User: The target is the polymerase nucleotidyl transferase domain-containing protein from Methanomicrobiales, possibly a single domain: MHTGGTTPSPDLIAALLAFAADVRSRFRIERIILFGSAATGTLHEGSDIDLIVIGDFSERFHKRIAALLDLTDLPIEPLCYTPAEFERLVEEKNPFIIEALLEGVDL

The starting nanobody is: EVQLVESGGGLVQPGRSLTLSCAASGFTFSDSVMGWYRQAPGKQRELVAAIGSDSTTYADSVKGRFTISRDNAKNSIYLQMNSLRPEDTALYYCAAYVWLNRLKQYWGQGTQVTVSS

In silico complex, binder last:
């Protein structure tokens, strides 16, 4: 149960790709990026799986997140942006966004 | 060093079939997660299918028509594409998710599939 600071397994990546496909079946998605500790291999017991989801969302920010959380038991922490919102965050050099673009992997 | 080499693309008529192949080297293949992505002109690259050791995943648009498979002895994955449609026209990329000192994503150069009358 406790794995403390383990390398992400192939099973985790496969599960995230299945989640990503399910999200794309429900929303018009431009991009899904895995970043943070799951991508760097510093994932701990209780760590969240950091995701950026860029898509054609019409709901308010927290409703977007809630919808994605309902699709999986994985401990994801999704940040859901429209393409325009994401572009603005890149222009503002938001540290999380820059990290995701440099270090993340596409799902 | 990691290499992914795609083959099998071409020009085909709607309703026909193609098989894409991707040969991999430079990492422990049997433990990797592999996939096929495609990119049409002016669009973002999108996942088509992915395969782990015990799982497969498909984009909704290709379910029932495309089948991903792997052959660990040949370090290869395949995409059987049946009932091809003009909307399947794209550059198809093999992708690998490889754990080295961190999770890395690798891409092949792509193989073109064109579905046209």

Where does it sit?

Expert: Its CDRs and framework cover the target helix carrying P10, I13, A14 and L17, while CDR3 also reaches target loops around A39 and V105. All structures and binding effects here are computed, not measured.

User: With that as the baseline, the first trial is D31V+W99F. Binder D31 grazes target P10; W99 hydrogen-bonds to target T7 and rests against P8, T40 and G41.

Expert: The pair is predicted to impair binding greatly. No reliable pose emerges, so neither replacement can be singled out.

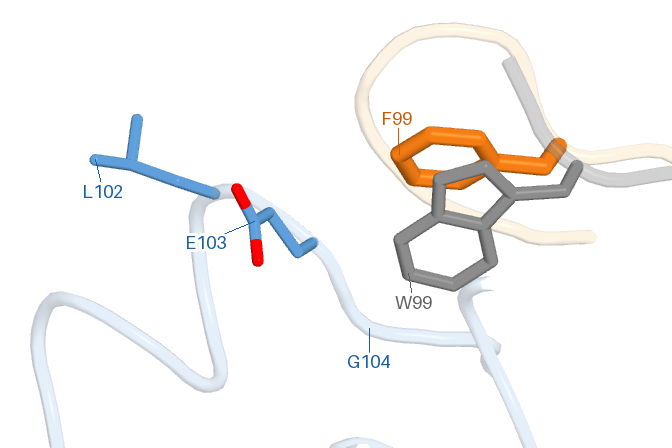
W99F near target L102, E103 and G104, with the old binder superimposed (old side chain gray, new orange, target blue). Each close-up shows one of several predicted models, with close polar atoms joined by dashes; the text follows the consensus of the predictions, so the two can differ.

User: What about D31E+Y97K? Binder D31 skims target P10; Y97 contacts target I13, L17 and V105 and hydrogen-bonds to D106's backbone.

Expert: The modelled interface deteriorates. K97 keeps the hydrogen bond and target I13 but loses L17 and V105, probably because lysine cannot cover this hydrophobic patch as a ring does.

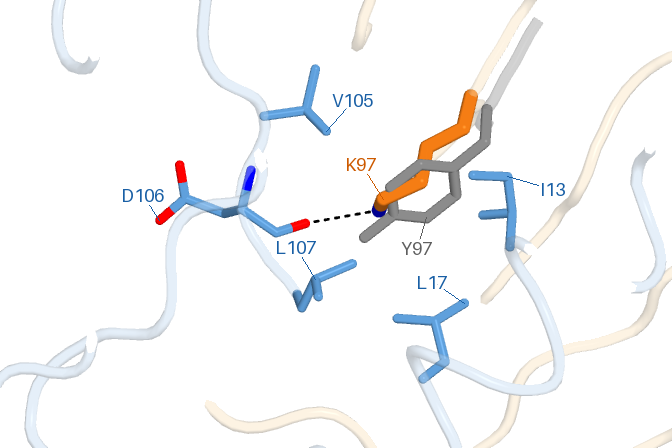
Y97K with target I13, L17, V105 and D106.

User: And D31N+Q105Y? Binder D31 borders target P10; Q105 lies against target V105 and D106, bonding to the latter's backbone.

Expert: This is expected to be a much weaker binder. Its placement is too uncertain for contacts to explain why.

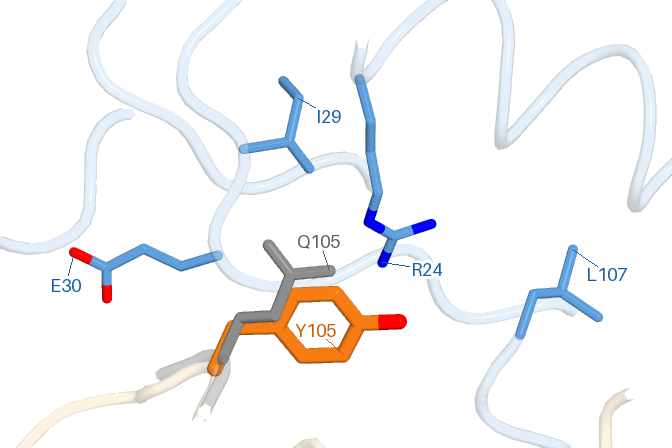
Q105Y near target R24, I29, E30 and L107, with the old binder superimposed.

User: Next is S55V+W99S. Binder S55 brushes target A14, and W99 covers target T7, P8, T40 and G41.

Expert: Predicted binding hardly changes, so the baseline stays. S99 retains only target T7, but V55 meets target D11 and A14, and the binder backbone at 53–55 hydrogen-bonds to D11. Gains in CDR2 may offset losses in CDR3.

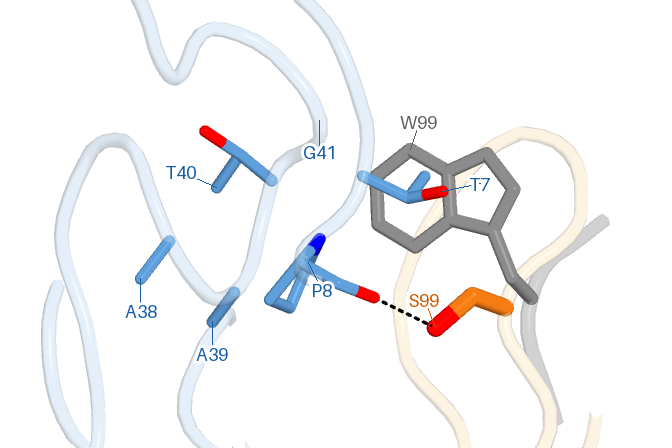
W99S with target T7, P8, T40 and G41.

User: What does Q105E do alone, replacing the glutamine against target V105 and D106?

Expert: It is predicted to improve binding and becomes the baseline. E105 touches only target V105, and both it and binder R102 lose hydrogen bonds to the target backbone. However, binder Q44 now bonds to target I29's backbone, S53 bonds to target D11, and L47 reaches target A21. The benefit may come from this resettling.

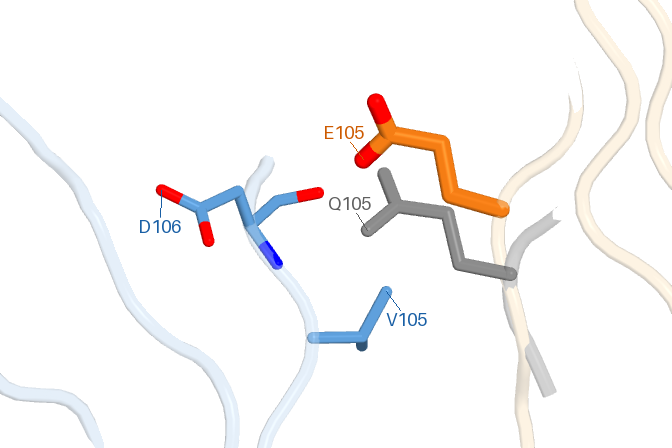
Q105E with target V105 and D106.

User: How does S53D+Y97W fare? Binder S53's backbone bonds to target D11; Y97 contacts target I13, L17, V105 and D106.

Expert: The modelled interface improves, and both replacements carry forward. D53 keeps the bond and adds target P10, despite the nearby negative D11. W97 holds target I13, L17 and the D106 bond, though binder L47 leaves L17. The broader indole plausibly suits this hydrophobic patch, but the pair does not isolate it.

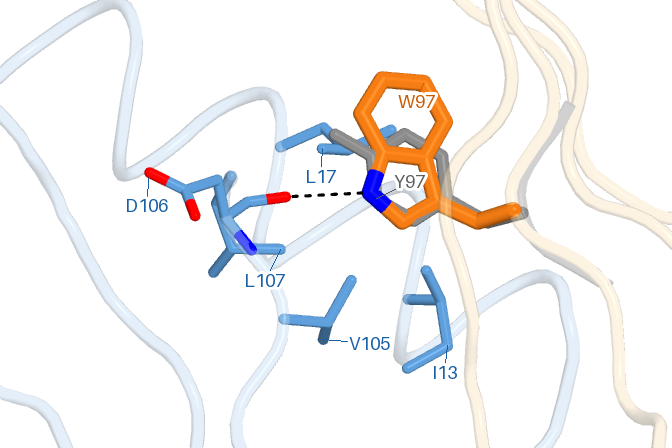
Y97W with target I13, L17, D106 and L107.

User: Consider V33A+S55K. Binder V33 touches target P10, I13 and A14; S55 now hydrogen-bonds to target D11.

Expert: This is expected to be a stronger binder and is the new baseline. A33 keeps target P10 and I13, K55 spans target D11, A14 and A15 with its backbone bond intact, and binder A50 gains target L17. A smaller residue at 33 may let the helix settle closer, or the longer one at 55 may help.

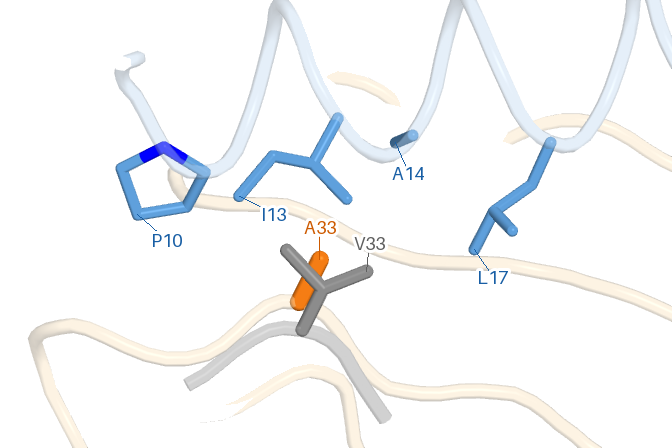
V33A with target P10, I13, A14 and L17.

User: And D53Y+K55Y? Binder D53 meets target P10 and D11; K55 lies along target D11, A14 and A15.

Expert: The modelled interface holds steady, leaving the baseline in place. Both tyrosines preserve those contacts, perhaps because the bonds to target D11 use the binder's backbone.

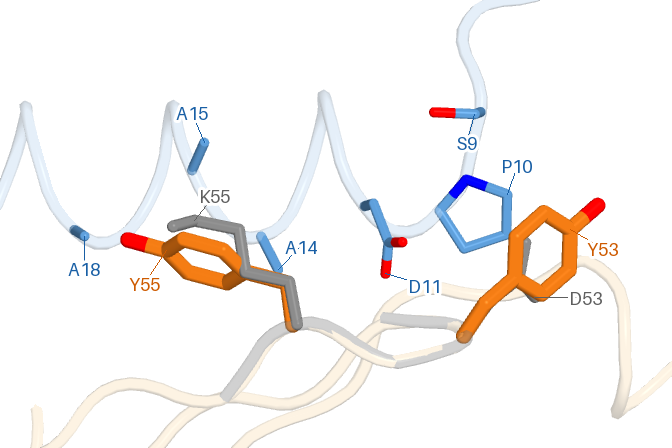
D53Y+K55Y with target P10, D11, A14 and A15.

User: What of S32F+I51V? Binder S32 scarcely reaches target P10, and I51 skims target A14.

Expert: The modelled interface deteriorates sharply. Both positions remain marginal, yet binder A50 loses target L17, K55 loses target A14, and W97 loses its hydrogen bond. The replacements may distort the binder's loops.

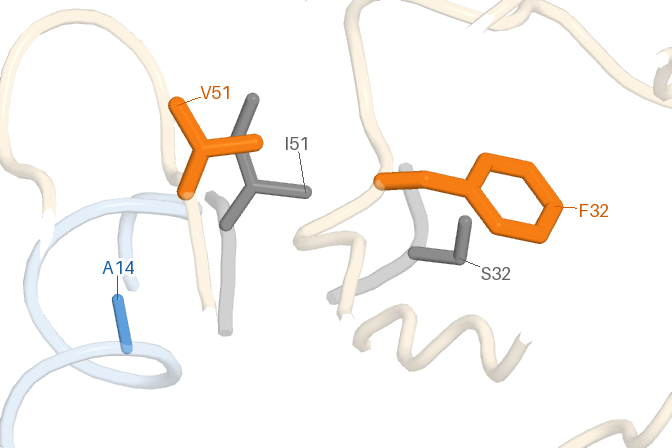
S32F+I51V with target A14.

User: Suppose D53S restores serine where aspartate meets target P10 and D11.

Expert: Predicted binding is about the same, and D53 stays. Serine keeps the backbone bond but loses target P10, while K55 loses target A14. This suggests that Y97W drove the earlier paired gain.

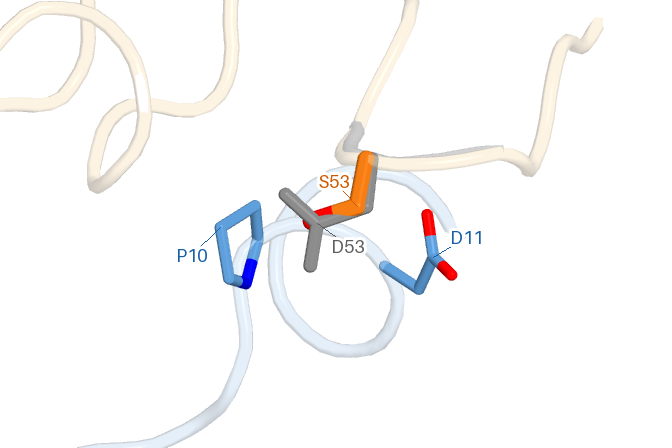
D53S with target P10 and D11.

User: What about D31E alone, where aspartate grazes target P10?

Expert: It is predicted to leave binding essentially unchanged and is not kept. Glutamate is equally peripheral, which points to Y97K as the cause of that earlier pair's decline.

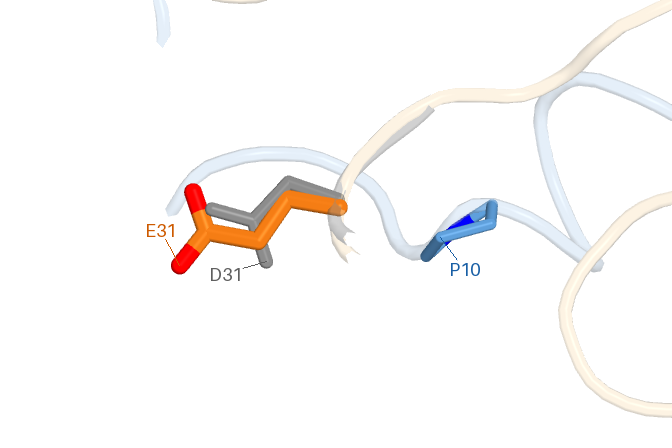
D31E with target P10.

User: Next is G52N. This binder glycine lightly touches target P10, D11 and A14.

Expert: A far weaker binder is expected. N52 hydrogen-bonds to target P10's backbone, but binder A33 and D53 lose P10, and D53 loses its bond to target D11. Despite some gains elsewhere, a side chain here seems to wedge CDR2 off the helix.

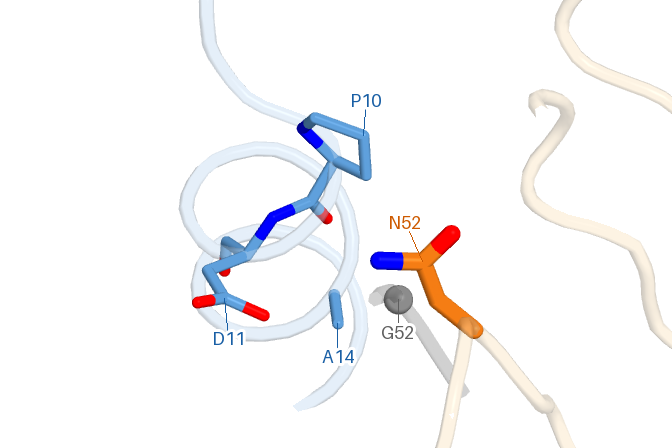
G52N with target P10, D11 and A14.

User: And I51A+D54L? Binder I51 brushes target A14; D54 bonds through its backbone to the similarly charged target D11.

Expert: The modelled interface is no better or worse, so the baseline stands. L54 keeps the bond without the repulsion, but lost contacts with target P10, A14 and L17 may cancel that relief.

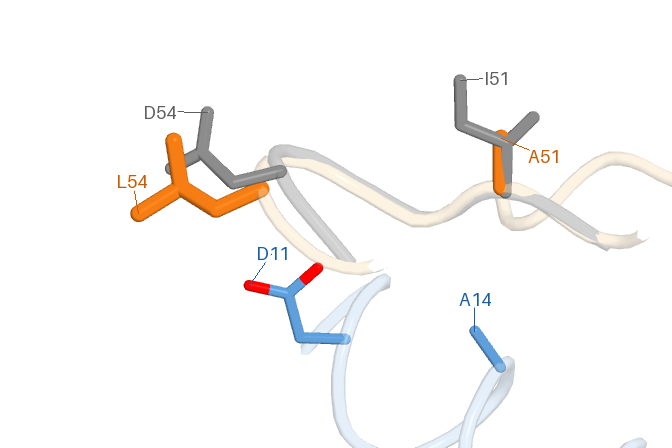
I51A+D54L with target D11 and A14.

User: How about A50M+I51R? Binder A50 rests on target L17, with I51 at the edge of target A14.

Expert: Together they are predicted to impair binding. M50 adds target A14, while R51 remains marginal. Crowding or a poorly accommodated charge is possible, but the contacts do not explain the loss.

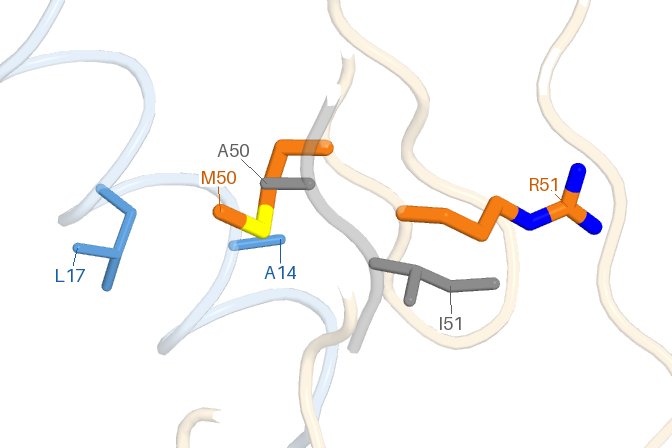
A50M+I51R with target A14 and L17.

User: What follows from S32Y+D54S? Binder S32 skims target P10, and D54's backbone bonds to target D11.

Expert: This is expected to be a weaker binder. S54 adds a hydrogen bond to target D11 and Y32 stays peripheral, but binder L103 loses target I13. As with phenylalanine, a ring at 32 may disturb neighbouring loops.

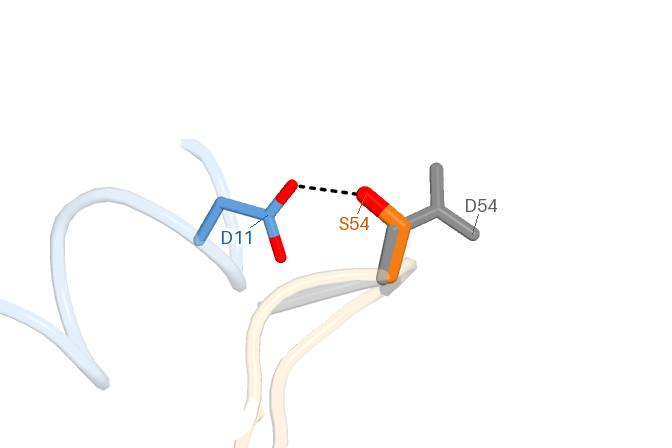
D54S with target D11.

User: And A33K+R102Y? Binder A33 sits against target P10 and I13, and R102 against target E103.

Expert: These are predicted to impair binding severely, with no dependable pose. Lysine may be too long and charged for that nonpolar spot, though R102Y could contribute.

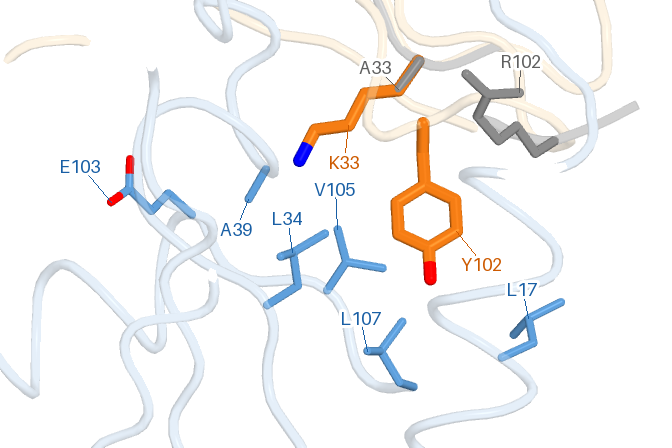
A33K+R102Y near target L17, A39, E103 and V105, with the old binder superimposed.

User: Consider D53R+E105L. Binder D53 contacts target P10 and D11; E105 contacts target V105 and D106.

Expert: Expected binding stays level, and neither is adopted. R53 keeps its contacts, L105 touches only target D106, binder L47 gains target L17, and W97 loses target L107. Removing both like-charge pairings brings no net gain, so they may cost little.

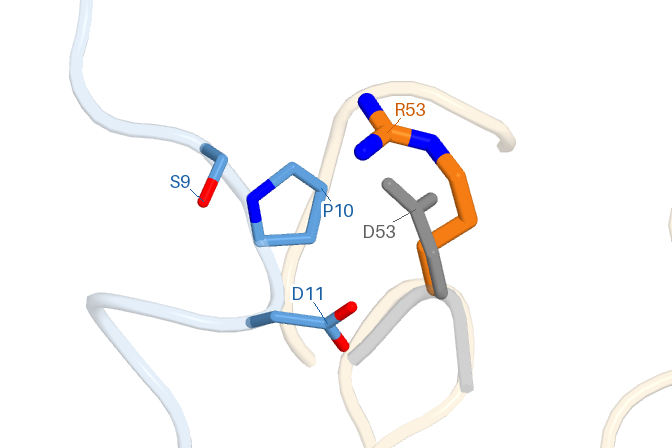
D53R with target S9, P10 and D11.

User: What does K104M do? This binder lysine hardly reaches target V105.

Expert: The modelled interface is practically unchanged, as is the baseline. Methionine also just skims target V105, probably too lightly to matter.

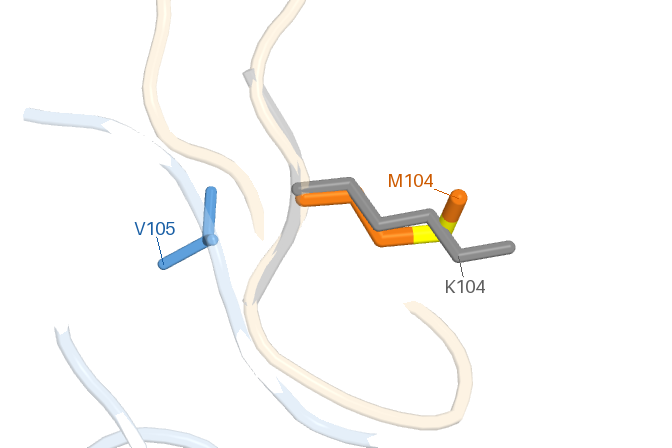
K104M with target V105.

User: And D31L+A33R? Binder D31 borders target P10, while A33 rests on target P10 and I13.

Expert: This is expected to be a much weaker binder, and it cannot be placed reliably. The resemblance to the A33K trial suggests that a long, charged residue fits poorly at 33, though neither trial isolates it.

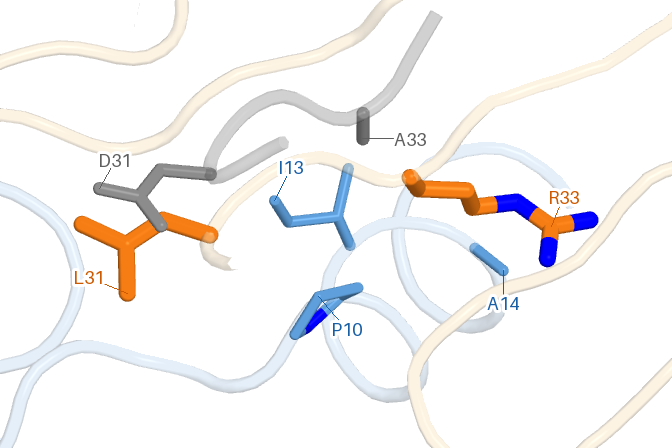
D31L+A33R with target P10, I13 and A14.

User: Which design is best overall?

Expert: V33A+S53D+S55K+Y97W+Q105E has a confidently modelled interface and is predicted to bind far better than the start: EVQLVESGGGLVQPGRSLTLSCAASGFTFSDSAMGWYRQAPGKQRELVAAIGDDKTTYADSVKGRFTISRDNAKNSIYLQMNSLRPEDTALYYCAAWVWLNRLKEYWGQGTQVTVSS

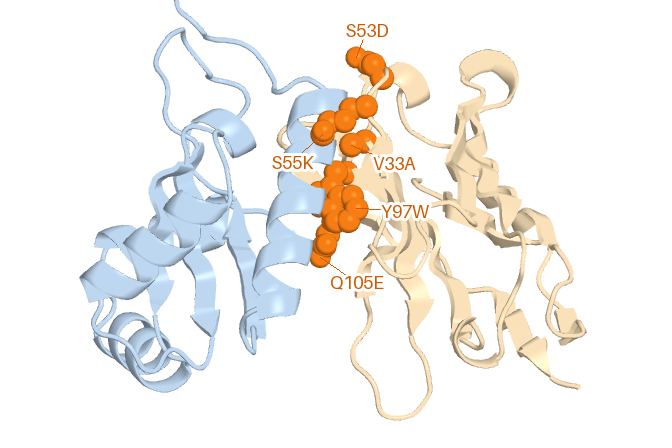
The final complex, with the target pale blue, the binder pale orange and the replaced side chains as orange spheres.

User: What does this target want from a binder?

Expert: The predictions favor hydrophobic cover for target I13, L17, V105 and L107, supplied by a large aromatic at binder 97 alongside L103. These residues also hydrogen-bond to the target backbone at D106 and A39, respectively. Binder W99 covers target T7 and A39–G41, although serine is tolerated there alongside S55V. At binder 105, glutamate is favored over glutamine, and leucine is tolerated with D53R.

Against the target helix, the predictions favor small binder residues: glycine at 52 and, on paired evidence, alanine at 33 and 50. Binder 53–55 holds target D11 through its backbone and accepts varied side chains, with lysine or tyrosine at 55 reaching target A14 and A15.

They argue against asparagine at binder 52 and lysine at 97. Less certainly, they disfavor long, charged residues at 33 and aromatic rings at 32 or 105.